# Mutating a nanobody against a PIN domain protein

The target was a PIN domain-containing protein from Candidatus Amesbacteria.

Target sequence: MNLVVDASVVLAVLLGEKENSKVVLTLAKAESLLSPMIIFYEVLNGLKYGVTRKRLIKEEAGEAWEKFRELGIEMIEQEGEAEAIFELACDRNISVYDAAYIVLAKKFKCQLLSLDKRLAELV

Starting nanobody, numbered sequentially along the chain: QVQLVESGGGLVQVGGSLRLSCVVSGSIDRLGKMGWYRQAPGKRREMVADIASYGETNYAGSVKGRFTISRDNAKKTSYLQMNNVKPEDTGVYYCRLDFLLEYWGQGTQVTVSS

All structures and outcomes here were computed by predicting and comparing complexes, and none was measured.

## Trial 1: R to Y at position 30, E to A at position 56

Swapping in these mutations left a far weaker predicted binder. In CDR1, the binder's R30 had hydrogen bonded to the backbone of target A28, A30, E31 and L71, while its E56 only grazed target R69. The variant could not be placed reliably. Tyrosine probably cannot reproduce arginine's spread of hydrogen bonds, though neither mutation was tested alone.

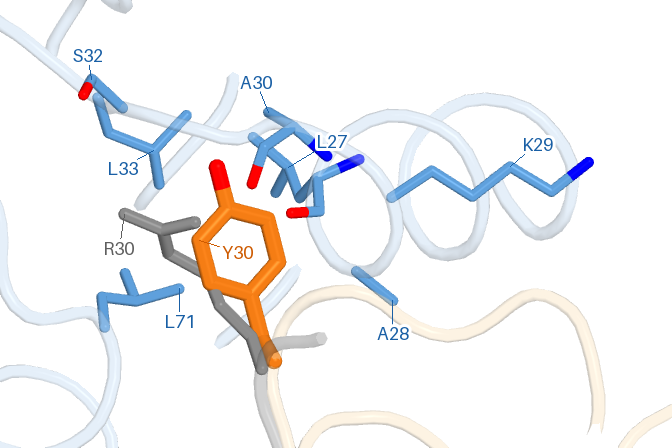
R to Y at position 30, overlaid on the earlier pose near target A28, A30 and L71, with the old side chain gray, the new one orange and target residues blue. Here and below, any dashes link polar atoms that lie close in one sampled model; the text counts only contacts that most of the models share.

## Trial 2: L to M at position 101

With methionine here in CDR3, the modelled binder appeared to hold the target about as tightly. Both side chains rested on target V24, as expected of similarly sized hydrophobic residues. New contacts elsewhere, including a hydrogen bond from the binder's K33 backbone to target E70, brought no clear benefit. The starting design remained the parent sequence.

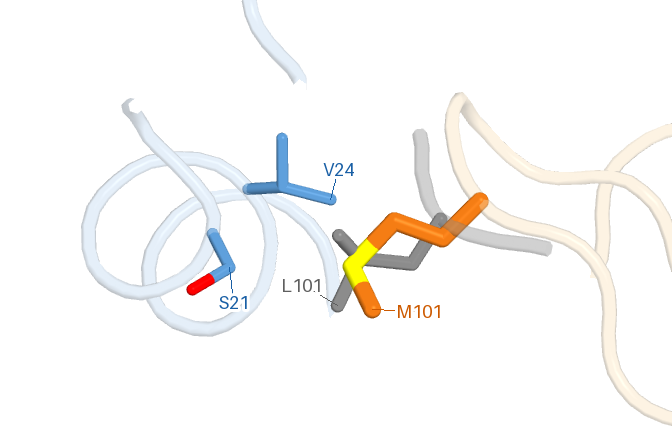
L to M at position 101, beside target S21 and V24.

## Trial 3: S to N at position 53, F to A at position 99

This pair underperformed the parent sequence in the predictions. The binder's S53, in CDR2, had hydrogen bonded to target E70 through both backbone and side chain, and its F99 had lain against target K67, E70 and L71. No dependable pose emerged. Asparagine changes the hydrogen-bond geometry and alanine gives up most of the packing surface, so either could have been responsible.

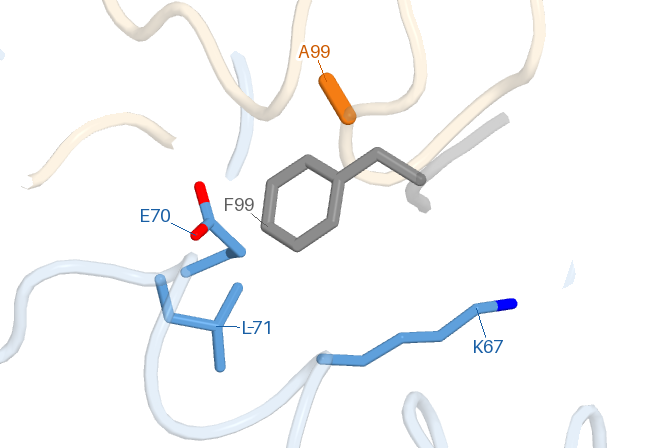
F to A at position 99, with target K67, E70 and L71.

## Trial 4: F to L at position 99

Built from the parent sequence, the leucine variant was by far the stronger predicted binder. Like phenylalanine, it touched target K67, E70 and L71, but its surroundings changed. The binder's D98 gained a salt bridge with target K67 and its L100 reached target L71, while binder residues 28 to 30 gave up contacts with target A28.

The smaller side chain may have let CDR3 settle better against the target helix, outweighing the losses in CDR1. This variant became the parent sequence.

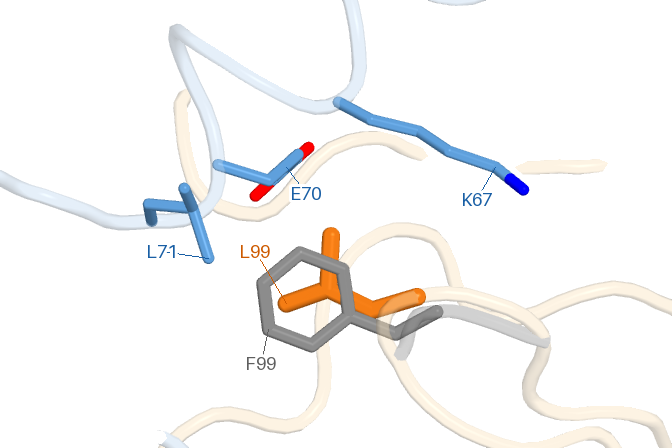
F to L at position 99, against target K67, E70 and L71.

## Trial 5: A to S at position 52, L to F at position 99

Making these mutations was predicted to compromise binding. Position 52 only brushed target E70 with either residue. With phenylalanine back, CDR1 recovered its contacts with target A28, but position 99 lost target K67, and the salt bridges from binder D98 and K33 to target K67 and E66 disappeared. Given trial 4, phenylalanine was the likelier cause.

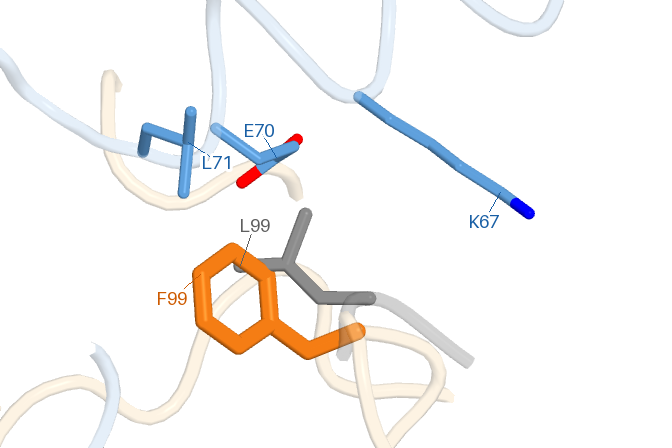
L to F at position 99, near target K67, E70 and L71.

## Trial 6: R to W at position 30, A to R at position 52

The sequence containing both mutations bound far more loosely in the modelling, with no trustworthy pose. The binder's R30 had hydrogen bonded to the backbone of target A30 and L71, and its A52 had sat at the edge of target E70. Lost hydrogen bonds, crowding by the new arginine, or both could explain the result.

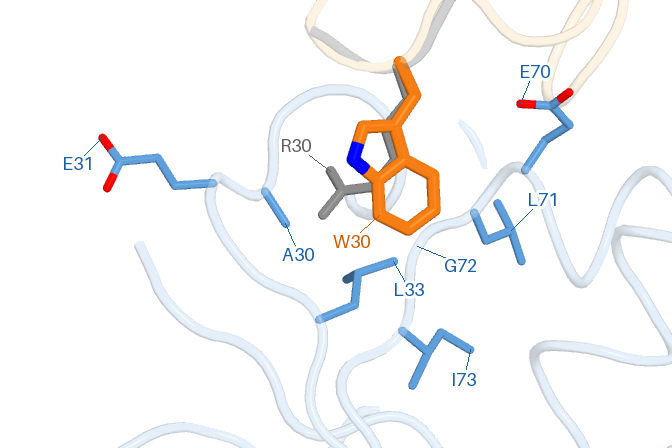
R to W at position 30, overlaid on the earlier pose near target A30, L33 and L71.

## Trial 7: Y to L at position 54

Putting leucine here left a much weaker predicted binder. The tyrosine had lain across target R69 and E70, and without it the nanobody had no well-defined placement. A broad, flat ring probably covers the carbon stems of these charged residues better than a short, branched chain does.

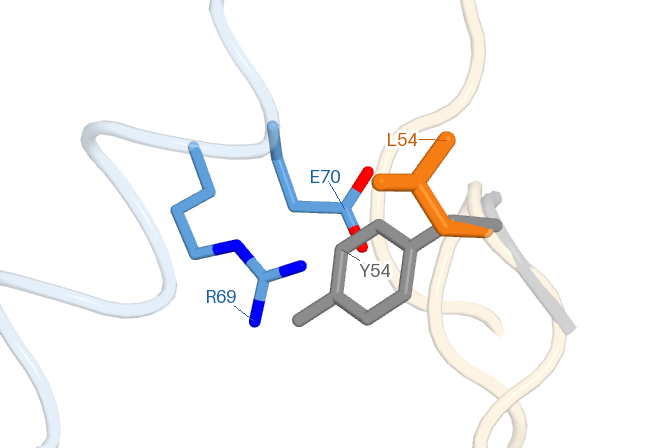
Y to L at position 54, overlaid on the earlier pose beside target R69 and E70.

## Trial 8: G to K at position 32

With lysine here, the computed binding appeared far less tight. The glycine had made only glancing contact with target E70, and the variant's position was uncertain. Although lysine can pair with glutamate, there may have been no room for it, or the loop may have needed glycine's backbone freedom.

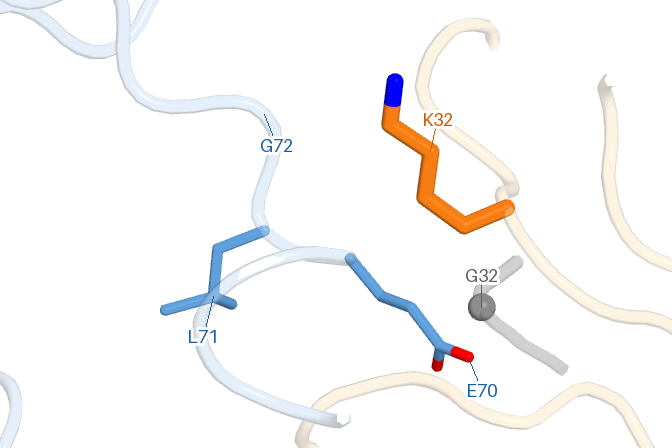
G to K at position 32, near target E70, L71 and G72.

## Trial 9: L to M at position 100

The methionine variant fell short of the parent sequence in predicted binding. It kept leucine's contacts with target L27, A28 and L71 and added V13 and V24, so the contacts do not explain the decline. Touching more residues need not mean fitting them better.

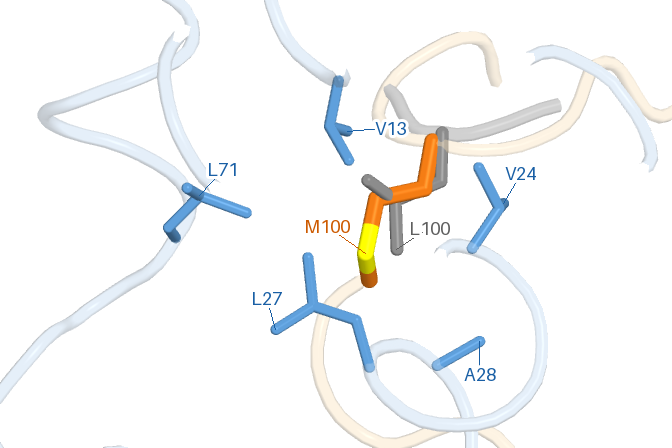
L to M at position 100, among target V13, V24, L27, A28 and L71.

## Trial 10: Y to H at position 54, L to R at position 100

Set against the parent sequence, this variant was much the weaker predicted binder, and it lacked a reliable pose. Histidine offered a smaller ring to target R69 and E70, while arginine put a charge where leucine had met the hydrophobic target residues L27, A28 and L71. Both changes were plausibly costly, but their effects could not be separated.

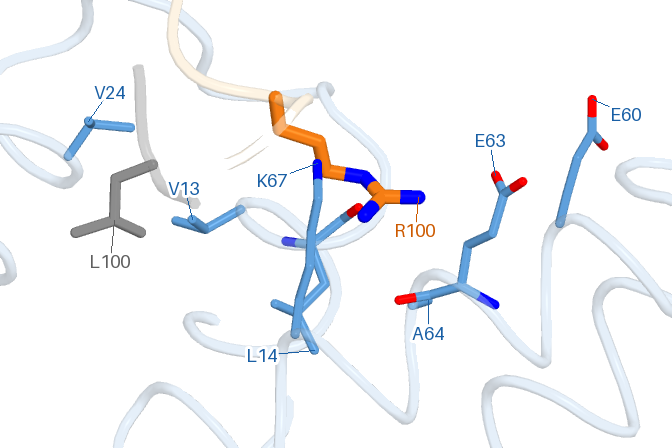
L to R at position 100, overlaid on the earlier pose near target V13, V24, E63 and K67.

## Trial 11: S to F at position 53

This mutation was predicted to compromise binding severely. Serine had hydrogen bonded to target E70, whereas the variant found no convincing placement. Phenylalanine lacks the hydroxyl and adds considerable bulk, suggesting that a small hydrogen-bond donor suits this spot.

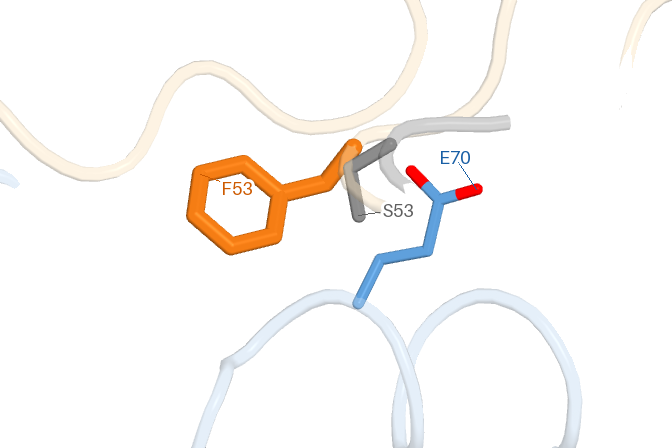
S to F at position 53, beside target E70.

## Trial 12: R to W at position 30

The sequence carrying this mutation alone bound far more loosely in the prediction. The nanobody adopted a different pose, with tryptophan against target A82, E83 and F86 in place of arginine's partners A30, L33 and L71. This half of trial 6 was therefore damaging by itself, probably because arginine's reach and its hydrogen bonds to the target backbone helped fix the pose.

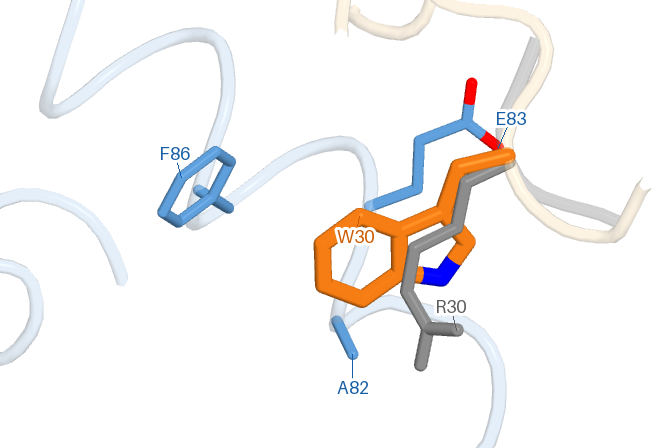
R to W at position 30, with the old binder overlaid on the new pose near target A82, E83 and F86.

## Trial 13: Y to W at position 54

Swapping in tryptophan produced a stronger predicted binder. It lay on the same target residues as tyrosine, R69 and E70, and its larger ring system may have covered them more fully. That reading also fits leucine's poor showing in trial 7. The mutation joined L99 in the parent sequence.

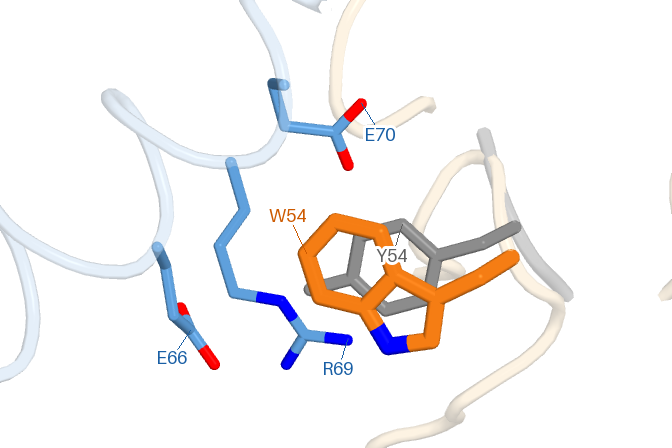
Y to W at position 54, with target E66, R69 and E70.

## Trial 14: A to S at position 52, W to R at position 54

With these mutations, the modelled binder appeared to grip less tightly. Position 52 still only skimmed target E70. The new arginine formed salt bridges with target E66 and E70, but it sat near the positive target R69, and the binder's K33 lost its bridge to target E66. Repulsion and lost ring packing may have outweighed the new pairings, though the serine could also have contributed.

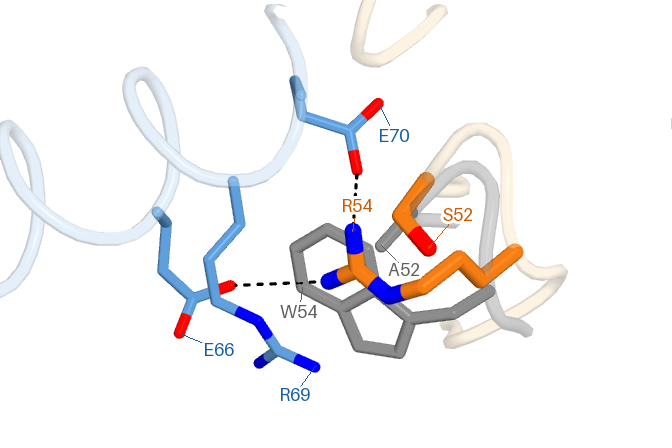
W to R at position 54 and A to S at position 52, near target E66, R69 and E70.

## Trial 15: L to F at position 101

The phenylalanine variant was predicted to be neither clearly stronger nor weaker than the parent sequence. The ring kept target V24 and added L25, while the binder's L100 lost target L71. Gain and loss may have cancelled, and leucine was retained.

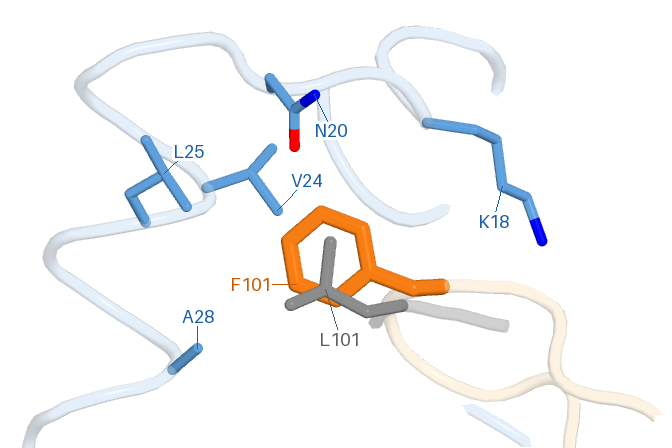
L to F at position 101, beside target V24, L25 and A28.

## Trial 16: D to P at position 29, E to D at position 56

Making both mutations was predicted to improve binding. The aspartate at position 29 had hardly reached target A30, whereas proline nestled against A30 and E31. The binder's E56 had been near the similarly negative target E66, and the shorter D56 made no lasting contact. The binder's R30 also traded a hydrogen bond to the backbone of target L71 for one to L27, and its L101 gained target L25 and A28.

Better packing, a stiffer CDR1 or reduced repulsion could each have helped. Neither mutation was isolated, and both entered the parent sequence.

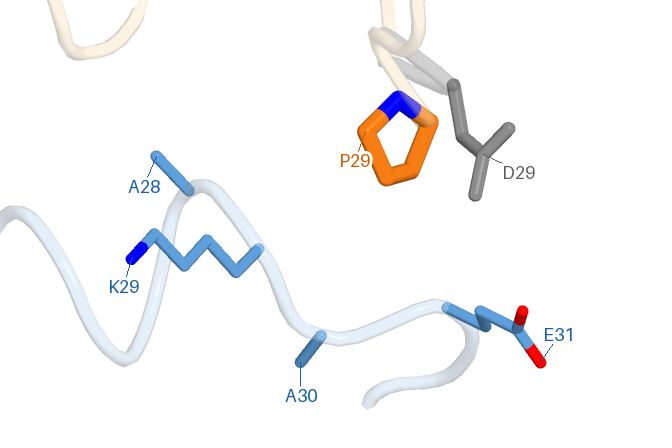
D to P at position 29, alongside target A28, K29, A30 and E31.

## Trial 17: G to N at position 32, L to F at position 100

This pair greatly underperformed the parent sequence in the modelling and gave no credible pose. Asparagine added a side chain where glycine had skirted target E70, and phenylalanine added bulk where leucine had fitted against target L27, A28 and L71. Crowding at either site was possible.

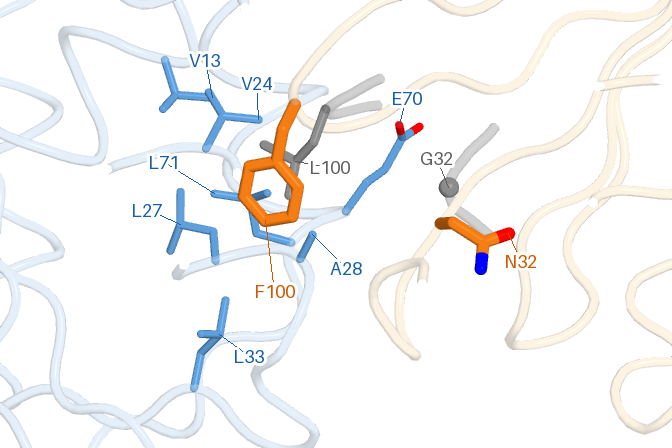
L to F at position 100 and G to N at position 32, near target L27, A28, E70 and L71.

## Trial 18: S to I at position 53, L to I at position 99

The sequence with both isoleucines was computed to bind far more loosely, and its placement was unresolved. Position 53 lost the hydroxyl that had bonded to target E70. At position 99, branching closer to the backbone may have disturbed the fit against target K67, E70 and L71. The share of each mutation remained unknown.

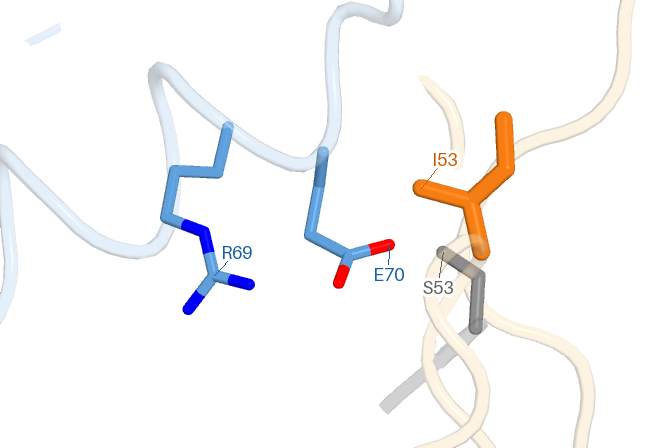
S to I at position 53, beside target R69 and E70.

## The resulting design and what this target wants

The best design came from trial 16 and was predicted to bind far better than the start, with a confidently modelled interface. It carried D to P at position 29, Y to W at position 54, E to D at position 56 and F to L at position 99.

Final sequence: QVQLVESGGGLVQVGGSLRLSCVVSGSIPRLGKMGWYRQAPGKRREMVADIASWGDTNYAGSVKGRFTISRDNAKKTSYLQMNNVKPEDTGVYYCRLDLLLEYWGQGTQVTVSS

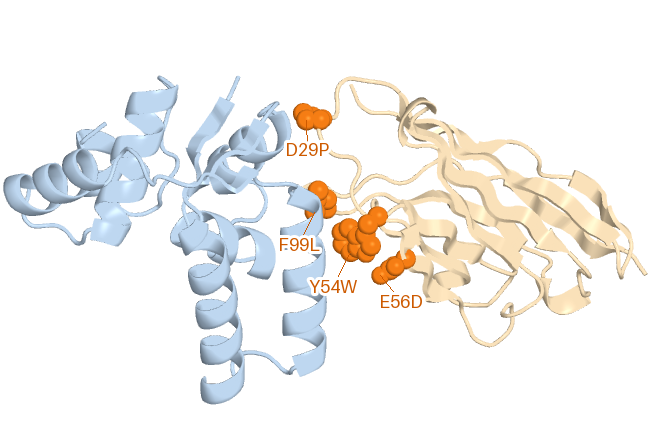
The final complex, with the target pale blue, the binder pale orange and side chains that differ from the start as orange spheres.

In CDR1 and CDR2, the predictions favored arginine at position 30 to hydrogen bond with the target backbone, serine at 53 to engage target E70, and a large aromatic at 54, preferably tryptophan, across target R69 and E70. Proline at 29 and aspartate at 56 were favored as a pair. The binder's K33 supported these with a salt bridge to target E66, and its D98 with a backbone hydrogen bond to target K67.

In CDR3, they favored leucine at both 99 and 100, meeting the target helices around L71, L27 and A28. Position 101, on target V24, was more forgiving and accepted leucine, methionine or phenylalanine about equally.

The predictions argued against aromatics at binder position 30, replacing glycine at 32, bulky hydrophobic residues at 53 and giving up the large ring at 54. Extra contacts or salt bridges did not reliably improve predicted binding, and the size and shape of each side chain appeared to matter more.